Client: I'm starting from a 76-residue minibinder against a PLD phosphodiesterase domain-containing protein from an unclassified Candidatus Saccharibacteria; the target chain may be one domain of it.

Target sequence: MFSLTPSLLYDQTTFYNAFLHDLRIGKTLVIIESPFITKKRMDLLLPTLSKLRSKGVRVIVNTKPFSEHDLSYQSQAMWAVKAMQDLGIGVLMTGGHHRKLAIVDDDILWEGSLNILSQNDSCELMRRIKSDVAVTEMLRFTGIKKWC

Starting binder sequence: QKPTEEEEKKFSRVMVKTYDLMVKLKQEGKPVSPADWNAFWDLAKKFHEGKYSPEEDLKKLEKLKKELEEELKKLQ

Backbone model:
């Protein structure tokens, strides 16, 4: 994937504001893959995800099975999954999954090192790519399109 | 009054196993009843809030797990 397609880099201090902006303007589809989930990050994101669901936007979240979450955070993961399911969010739990990505509609791709639903204070990067080709490729690569 | 670290680990392990059974039953075409899902999620809420009884609520959870294991055996 070499690029004539512009992309922008974000770090742990700039990512969430930019990501929330993209989520708020989402119209059809939001996909989030994050290996782990914490209450702190879900508290940040759930209000926006709830608004997306009230507008009829499809929302899909993929995380690890509970057995693969850190033991001390398994209760938070269970709470978060219930909260998302109550909103009508499709929750997948793929064994061995460790990807950090998000897709908004058909042309915004976020990818990088940042655990979207659990990042605390680590130094991370995320790349934002506005490209329907990149989104199509990622959906095929991950196989997640079949859940859409 | 708070559960010990060992009690919390045990409760979490049984919660995880119980959830996996419920998903497996759904995948095998035998959906878990709304009542069983509600019982599970009520225990998960208590667990998340740290307000569960390490003996009484664990007994409820293990009873649910056993019932689900028996249902799964009927499919195999």
């Amino acid at each position: 994937m070499f690029s004539l397609t512009p992309s922008l880099l974000y770090d742990q201090t700039t990512f969430y504001n930019a990501f929330l902006h993209d989520l708020r303007i989402g119209k059809t589809l939001v996909i989030i893959e994050s290996p782990f989930i914490t209450k702190k990050r879900m508290d940040l994101l759930l209000p926006t995800l709830s608004k997306l669901r009230s507008k009829g936007v499809r929302v899909i979240v993929n995380t690890k099975p509970f057995s693969e979450h850190d033991l001390s955070y398994q209760s938070q993961a269970m709470w978060a999954v219930k909260a998302m399911q109550d909103l009508g969010i499709g929750v997948l739990m793929t064994g061995g999954h460790h990807r950090k990505l998000a897709i908004v509609d058909d042309d915004i791709l976020w990818e990088g090192s940042l655990n979207i639903l659990s990042q605390n204070d680590s130094c991370e990067l995320m790349r934002r790519i506005k490209s329907d080709v990149a989104v199509t490729e990622m959906l095929r690569f991950t196989g997640i399109k079949k859940w859409c | 009054q708070k559960p010990t670290e060992e009690e919390e680990k045990k409760f979490s392990r049984v919660m995880v196993k119980t959830y996996d059974l419920m998903v497996k039953l759904k995948q095998e075409g035998k959906p878990v009843s709304p009542a069983d899902w509600n019982a599970f999620w009520d225990l998960a809420k208590k667990f998340h809030e740290g307000k569960y009884s390490p003996e009484e609520d664990l007994k409820k959870l293990e009873k649910l797990k056993k019932e689900l294991e028996e249902e799964l055996k009927k499919l195999q």

How does the starting design sit?

Consultant: Its first two helices lie on a mostly helical patch of the target. From binder helix 1, Lys9 packs on target Leu71, Ser12 hydrogen-bonds to Gln74, Met15 meets Met78, Val16 covers Phe66, Ser67 and Met78, and Tyr19 reaches Phe66 and Met93. From helix 2, Trp41 packs on Met78 and Lys82, Phe47 on Ser75, and His48 on Lys39, Gln76 and Trp79. The structures and every gain or loss we discuss are computed estimates, not measurements.

Client: Round 1 combines Lys9Ile and Trp41Tyr. Lys9 rests on the target's Leu71, Trp41 on its Met78 and Lys82. I would like to ask, if you don't mind, whether this pair is bad news for the binding of the binder.

Consultant: Yes, bad news: predicted binding is far weaker, so the template stays as it was. The model settles on no confident placement for either new residue. Tyrosine has a smaller aromatic surface than tryptophan, which may contribute, but the pair can't be separated.

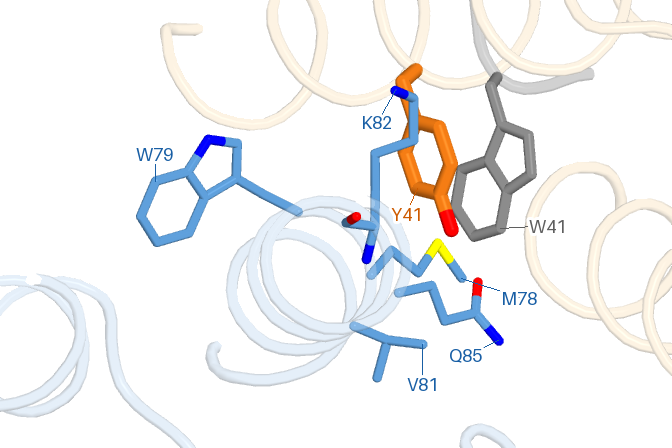
Close-up of Trp41Tyr, with the old side chain in gray, the new one in orange and the target's Met78, Trp79, Val81, Lys82 and Gln85 in blue. These views use one predicted model apiece and draw its polar contacts as dashes; the discussion ignores those that don't recur across predictions.

Client: Round 2 is Phe40Trp, in binder helix 2, where Phe40 has no steady contact with the target. I need a binder at least as good as the template. Does this variant clear that bar?

Consultant: Yes, and it is predicted to surpass it, so Phe40Trp is carried forward. Trp40 now packs on target Phe66 and Met78, and the binder's Ala44 also gains Met78, while Val16 and Trp41 let go of it. The larger aromatic surface probably suits this greasy spot.

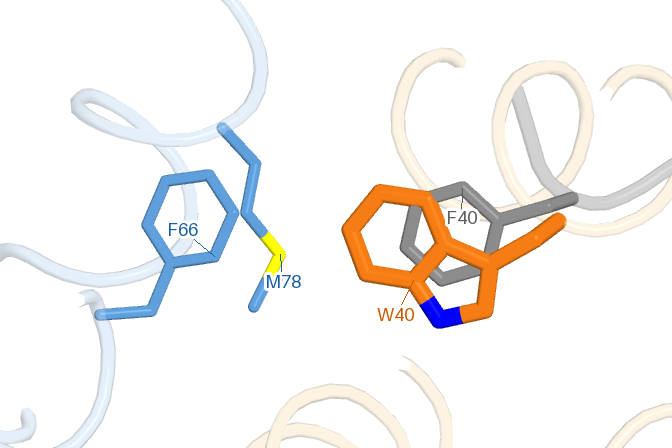
Close-up of Phe40Trp beside the target's Phe66 and Met78.

Client: Round 3 is Phe47Tyr. In the new template, Phe47 touches the target's Ser75 and Met78. Is the edit likely to make the binder stickier toward the target?

Consultant: No, likely much less sticky by the predictions, and the template is kept. No trustworthy pose emerges for Tyr47. The one addition is a polar hydroxyl, which this site may not accommodate well.

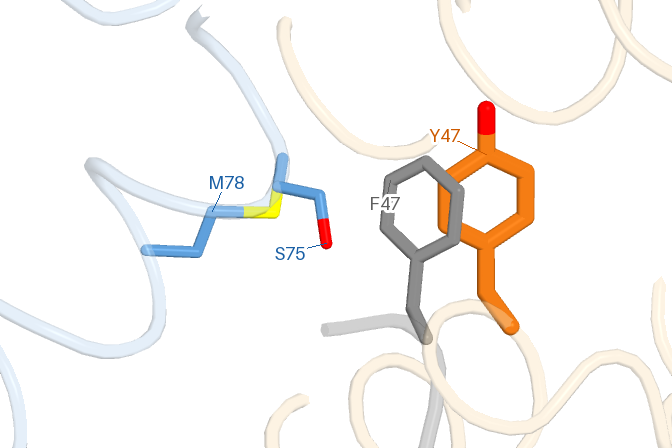
Close-up of Phe47Tyr beside the target's Ser75 and Met78.

Client: Round 4 joins Val16Phe and Trp41His. Val16 sits against target Phe66 and Ser67; Trp41 now lies on Val81 and Lys82. Suppose both were present. Would this binder become a poorer binder of the target?

Consultant: Yes, a far poorer one, as modelled, so neither edit is kept. Neither residue's new contacts can be read with confidence. Phenylalanine is much bulkier than valine, and histidine is smaller and more polar than tryptophan; either change could hurt.

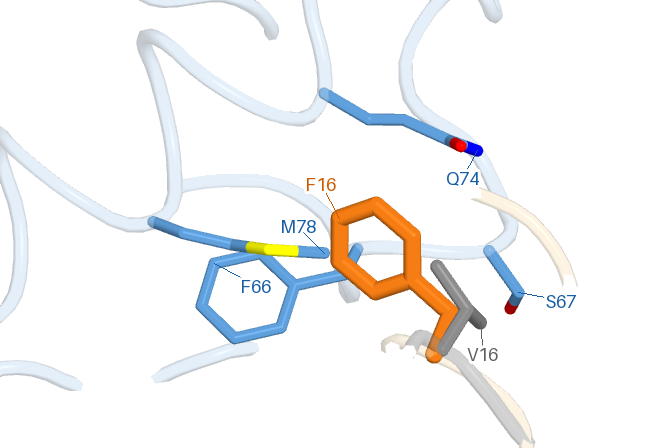
Close-up of Val16Phe, laid onto the earlier design's pose, with the target's Phe66, Ser67, Gln74 and Met78.

Client: Round 5 brings four edits: Met15Leu, Trp40Phe, Trp41Asp and His48Phe. Met15 packs on target Met78, Trp40 on Phe66 and Met78, Trp41 on Val81 and Lys82, and His48 on Lys39, Gln76 and Trp79. How does the set change affinity for the target?

Consultant: It probably lowers it, and by a lot, so the template stands. All four positions lose a confident placement. Trp40Phe undoes the gain from round 2, and Trp41Asp swaps a broad aromatic for a small charged group, so those are plausible culprits. The set doesn't isolate any of them.

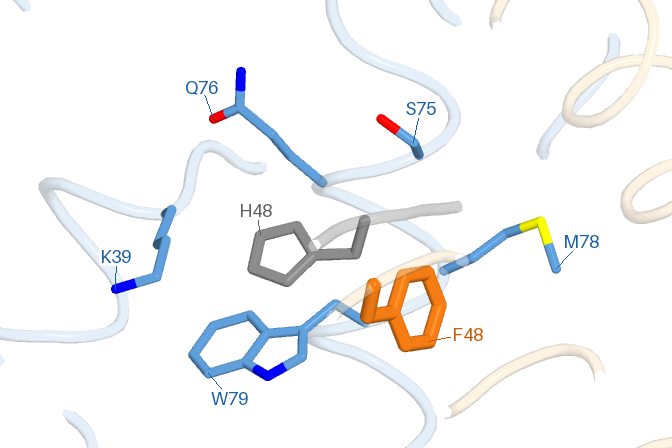
Close-up of His48Phe with the target's Lys39, Ser75, Gln76, Met78 and Trp79.

Client: Round 6 pairs Glu8Ser with Phe47His. Glu8 has no steady target contact; Phe47 touches Ser75 and Met78. Answer with up, down, or flat: how does this variant affect binding?

Consultant: Down, by a plain margin in the predictions, and the template is unchanged. Ser8 still touches nothing steadily, while His47 keeps target Ser75 but loses Met78. Histidine is more polar than phenylalanine, which may weaken its hold beside a methionine.

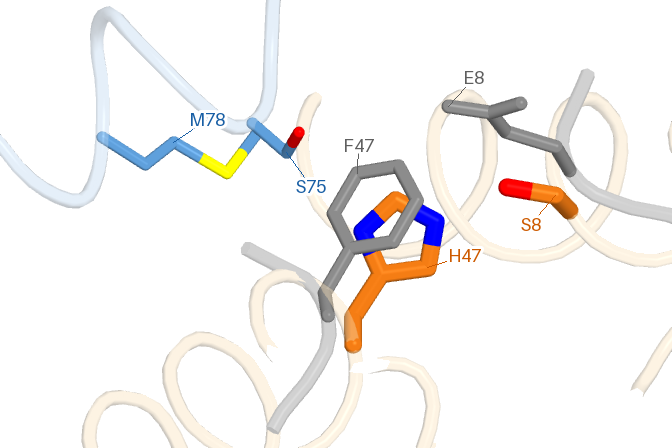
Close-up of Phe47His and Glu8Ser, with the target's Ser75 and Met78.

Client: Round 7 is Val16Met with Trp40Leu. Val16 rests on target Phe66 and Ser67, Trp40 on Phe66 and Met78. I would like to ask, if you don't mind, whether this is bad news for the binding of the binder.

Consultant: Yes, bad news, with a large predicted loss; the template holds. Neither replacement finds a reliable position. Leucine gives up tryptophan's aromatic surface, and methionine is longer than valine, so both sites may be strained.

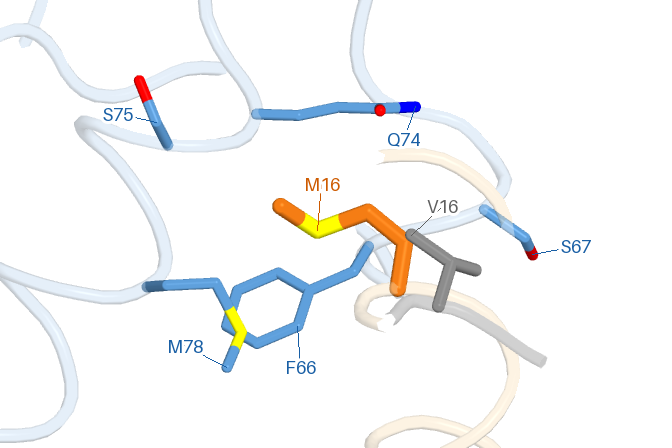
Close-up of Val16Met with the target's Phe66, Ser67, Gln74, Ser75 and Met78.

Client: Round 8 makes four edits: Val16Tyr, Trp40Tyr, Trp41Leu and Phe47Val. The old residues cover target Phe66 and Ser67 (Val16), Phe66 and Met78 (Trp40), Val81 and Lys82 (Trp41), and Ser75 and Met78 (Phe47). I need a binder at least as good as the template. Does this variant clear that bar?

Consultant: No, it is predicted to fall far short, and nothing is carried forward. The modelled interface is no longer dependable at any of the four sites. Three of the edits shrink a large aromatic, so lost contact surface is a reasonable guess, though no single edit can be blamed.

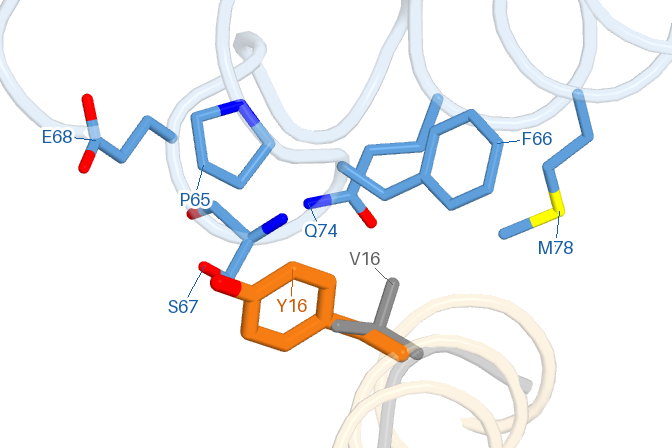
Close-up of Val16Tyr, laid onto the earlier design's pose, with the target's Pro65, Phe66, Ser67, Glu68, Gln74 and Met78.

Client: Round 9 is Asp20Asn with His48Asn. Asp20 only grazes the target's Ser67, while His48 packs on Lys39, Gln76 and Trp79. Are these edits likely to make the binder stickier toward the target?

Consultant: No, likely far less sticky, on the computed ranking, so the template remains. Both asparagines lack a confident pose. At 48, asparagine has no ring to lay against target Trp79, which may matter more than the change at the marginal position 20.

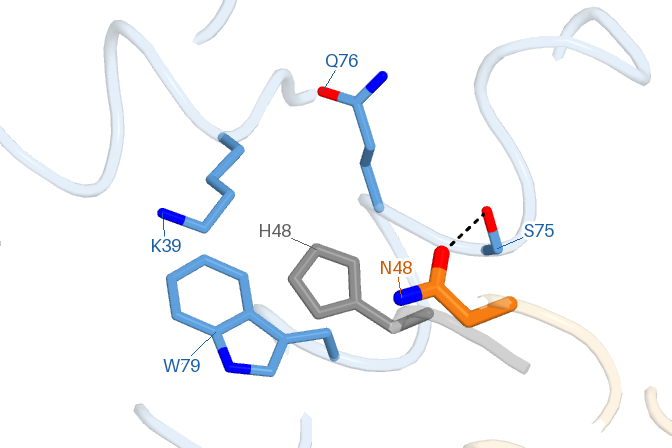
Close-up of His48Asn with the target's Lys39, Ser75, Gln76 and Trp79.

Client: Round 10 sets Asp20Gln beside Phe47Tyr. Asp20 makes slight contact with Ser67; Phe47 packs on Ser75 and Met78. Suppose both were present. Would this binder become a poorer binder of the target?

Consultant: Yes, a much poorer one is expected, and the template stays. Neither residue is placed with confidence. Phe47Tyr alone gave a similarly large drop in round 3, so it may account for this one; Asp20Gln remains untested by itself.

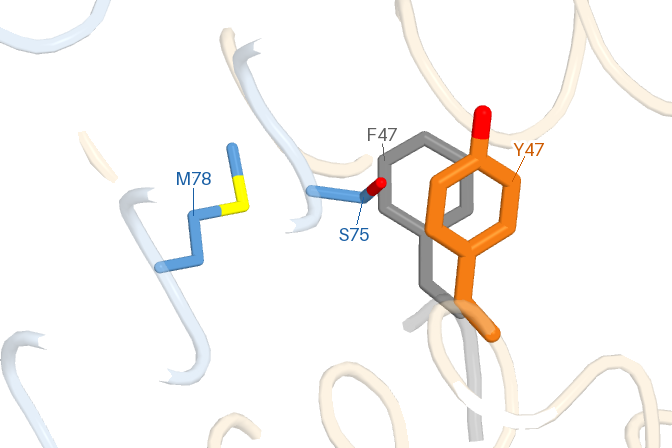
Close-up of Phe47Tyr, from the pair with Asp20Gln, beside the target's Ser75 and Met78.

Client: Round 11 is Lys9Arg plus Phe47Thr. Lys9 lies on target Leu71, and Phe47 on Ser75 and Met78. How does the pair change affinity for the target?

Consultant: It probably lowers it, plainly though not drastically, so the template is kept. Arg9 still packs on Leu71, but Thr47 holds only Ser75. Threonine is smaller and more polar than phenylalanine, a likely reason for losing Met78.

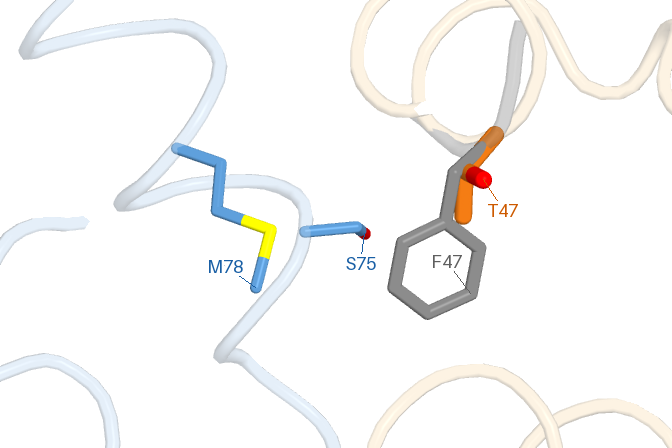
Close-up of Phe47Thr beside the target's Ser75 and Met78.

Client: Round 12 is Phe47Gly alone, removing the side chain that packs on Ser75 and Met78. Answer with up, down, or flat: how does the variant affect binding?

Consultant: Down, by a plain predicted margin; the template is unchanged. Gly47 hardly contacts target Ser75. Elsewhere in the binder, Val16 picks up Gln74 while Ser12 loses its hydrogen bond to that same residue. With no side chain, glycine has little to offer here.

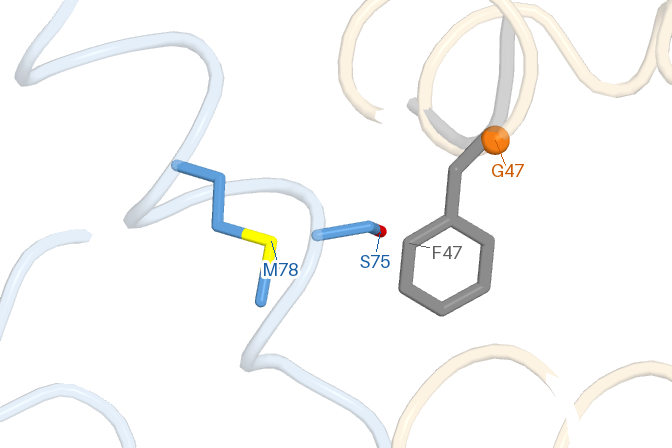
Close-up of Phe47Gly beside the target's Ser75 and Met78.

Client: Round 13 is Asp20Leu with Phe47Tyr. Asp20 is at the margin near Ser67, and Phe47 packs on Ser75 and Met78. I would like to ask, if you don't mind, whether this is bad news for the binding of the binder.

Consultant: Yes, bad news: a large loss is predicted, and the template stands. Again there is no confident pose to read. Tyr47 is the likelier cause, given its result alone, but Asp20Leu could add to the harm.

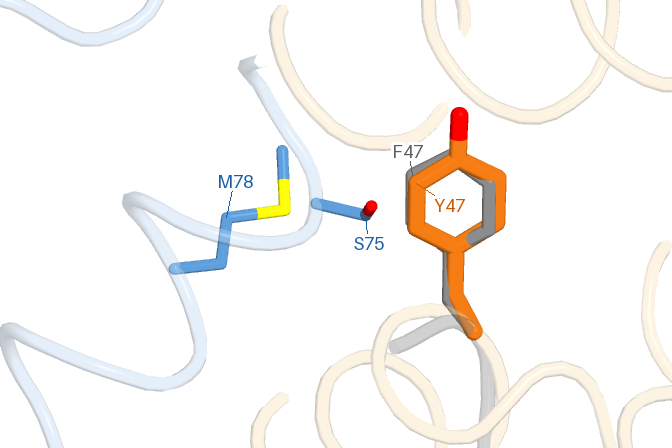
Close-up of Phe47Tyr, from the pair with Asp20Leu, laid onto the earlier design's pose beside the target's Ser75 and Met78.

Client: Round 14 is His48Phe by itself. His48 packs on target Lys39, Gln76 and Trp79. I need a binder at least as good as the template. Does this variant clear that bar?

Consultant: Yes, and it is predicted to surpass it, so His48Phe joins Phe40Trp in the template. Phe48 keeps all three contacts and adds Ser75. A less polar ring probably suits the neighborhood of Trp79. It also suggests that the loss in round 5 came from the other edits.

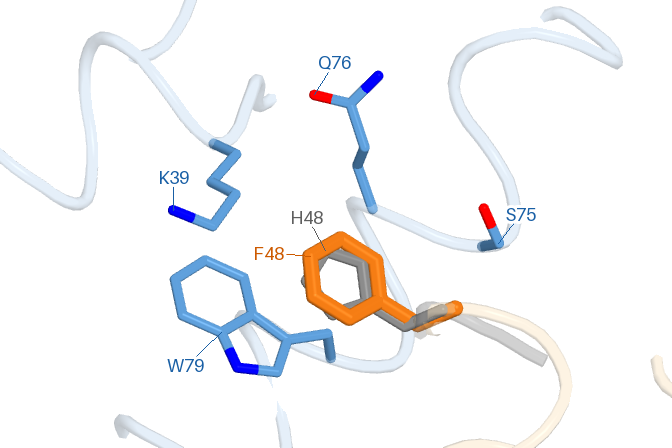
Close-up of His48Phe with the target's Lys39, Ser75, Gln76 and Trp79.

Client: Round 15 is Lys9Asp alone, reversing the charge of the residue resting on Leu71. Is it likely to make the binder stickier toward the target?

Consultant: No, likely far less sticky as predicted, and Lys9 stays in the template. Asp9 has no dependable placement. Aspartate is shorter than lysine and offers less hydrocarbon to cover a leucine, which may explain the drop.

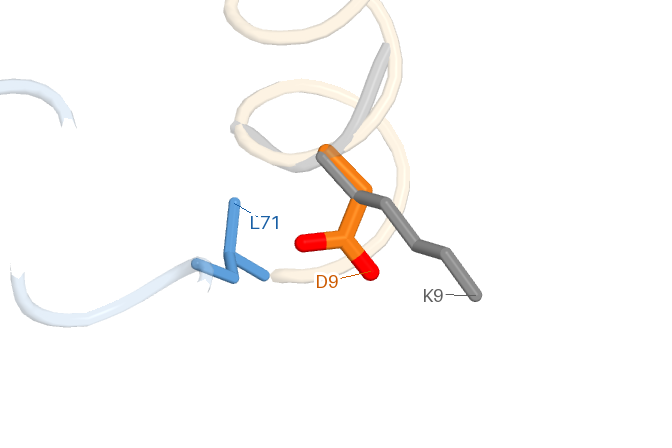
Close-up of Lys9Asp, laid onto the earlier design's pose, beside the target's Leu71.

Client: Round 16 is Glu28Lys with Phe47Leu. Glu28 has no steady target contact; Phe47 packs on Ser75 and Met78. Suppose both were present. Would this binder become a poorer binder of the target?

Consultant: No, a better one, by prediction, and both edits are carried forward. Lys28 still makes no steady contact, and Leu47 keeps Ser75 but not Met78. The contacts therefore don't explain the gain. Leucine does stay nonpolar, unlike tyrosine, histidine or threonine, but the credit can't be divided.

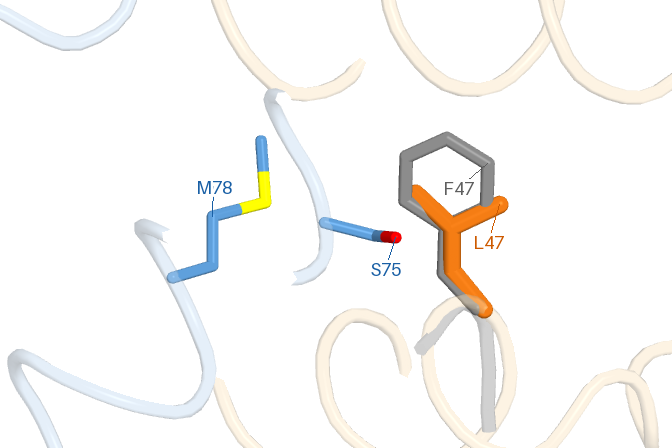
Close-up of Phe47Leu beside the target's Ser75 and Met78.

Client: Round 17 makes four edits: Lys9Asp, Ser12Thr, Val23Gln and Leu68Ala. Lys9 packs on Leu71 and Ser12 hydrogen-bonds to Gln74; Val23 and Leu68 have no steady target contact. How does the set change affinity for the target?

Consultant: It probably raises it, and all four edits enter the template. Asp9 now packs on Leu71, and Thr12 packs on Leu71 and Gln74, where its extra methyl may help. Gln23 and Ala68 still touch nothing steadily. Why Asp9 is tolerated here but not in round 15 isn't clear from the contacts.

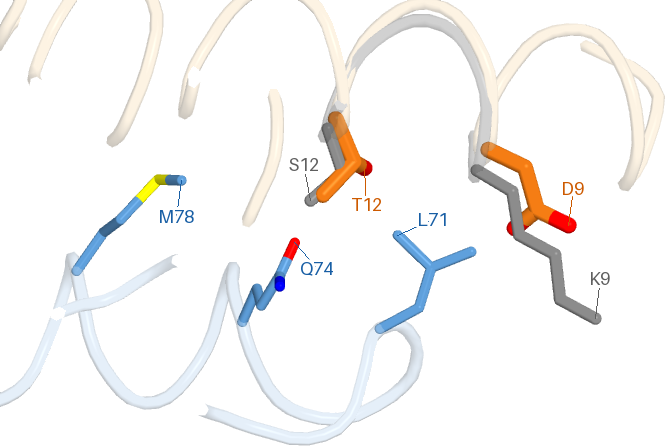
Close-up of Ser12Thr and Lys9Asp with the target's Leu71, Gln74 and Met78.

Client: Round 18 is Asp9Lys, Arg13Tyr, Leu47Ala and Phe48Tyr. Asp9 and Arg13 both pack on Leu71, Leu47 on Ser75, and Phe48 on Lys39, Ser75, Gln76 and Trp79. Answer with up, down, or flat: how does this variant affect binding?

Consultant: Down, and steeply, in the predictions; the template keeps its residues. Lys9 and Tyr48 retain their predecessors' contacts, but Tyr13 loses Leu71, Ala47 only skims Ser75, and Val16 drops Gln74. Alanine's small size may be part of it, but the four edits can't be untangled.

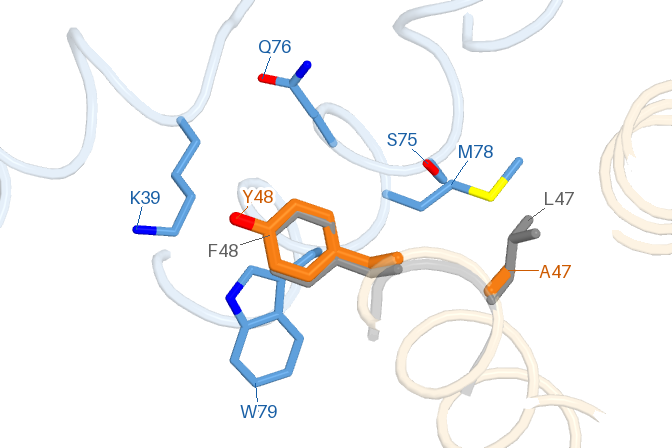
Close-up of Phe48Tyr and Leu47Ala with the target's Lys39, Ser75, Gln76, Met78 and Trp79.

Client: Round 19 is Asp9Ser, Arg13Ile, Trp41Phe and Phe48Tyr. Asp9 and Arg13 pack on Leu71, Trp41 on Met78, Val81 and Lys82, and Phe48 on Lys39, Ser75, Gln76 and Trp79. I would like to ask, if you don't mind, whether this is bad news for the binding of the binder.

Consultant: Yes, bad news, with a large predicted loss, so the template is unchanged. Ser9 barely meets Leu71, Ile13 misses it, Phe41 gives up Met78, and Tyr48 gives up Trp79. Smaller or more polar side chains may be thinning the contact at several points together.

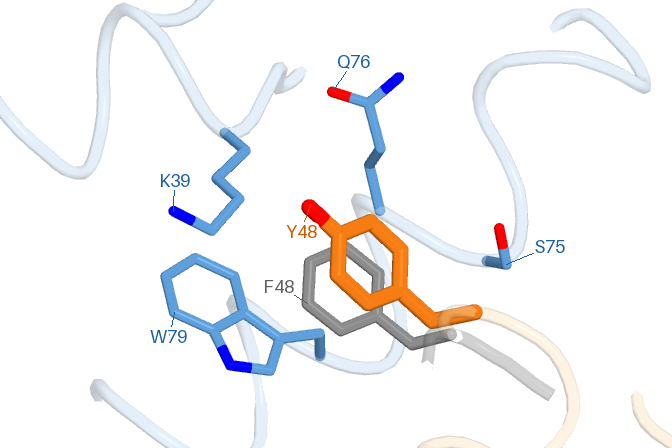
Close-up of Phe48Tyr with the target's Lys39, Ser75, Gln76 and Trp79.

Client: Which design stands at the end?

Consultant: The template from round 17, carrying Lys9Asp, Ser12Thr, Val23Gln, Glu28Lys, Phe40Trp, Phe47Leu, His48Phe and Leu68Ala. It is predicted to bind far better than the start, through a confidently modelled interface.

Final binder sequence: QKPTEEEEDKFTRVMVKTYDLMQKLKQKGKPVSPADWNAWWDLAKKLFEGKYSPEEDLKKLEKLKKEAEEELKKLQ

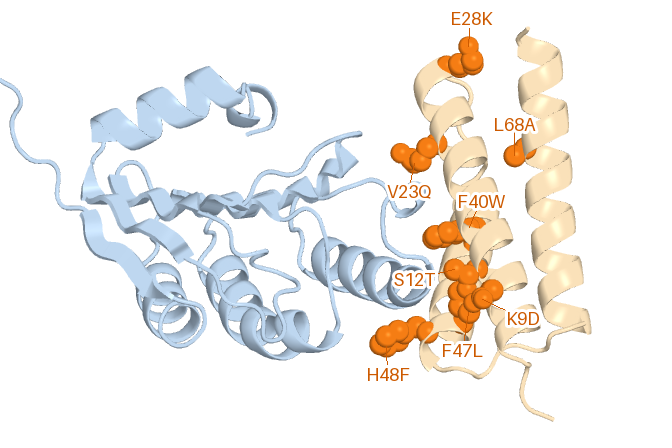
The whole final complex, with the target in pale blue, the binder in pale orange and the side chains that differ from the start shown as orange spheres.

Client: So what does this target want from a binder?

Consultant: The predictions favor a nonpolar, aromatic-rich face on helix 2. Tryptophan at 40 is the clearest lesson: alone, it improves on phenylalanine by covering target Phe66 and Met78. Phenylalanine at 48 also helps alone, against Lys39, Ser75, Gln76 and Trp79; tyrosine there appears only in losing combinations. Keep tryptophan at 41 for Met78, Val81 and Lys82, since every replacement loses, though always in company.

Position 47, over Ser75, favors a nonpolar side chain of moderate size. Leucine is in the best design, although its gain came with Glu28Lys. Avoid tyrosine and glycine, which each fail alone; histidine, threonine, valine and alanine fail only alongside other edits.

On helix 1, keep the compact valine at 16 against Phe66, Ser67 and Gln74, as bulkier residues lose in every combination tried. Met15 on Met78 and Tyr19 on Phe66 and Met93 complete that side, but Met15 is tested only within a group and Tyr19 not at all. Around Leu71, threonine at 12 and arginine at 13 belong to the best design, without separate proof. Position 9 depends on context: aspartate loses alone, yet sits in the winning set. Treat that one as an open question, not a rule.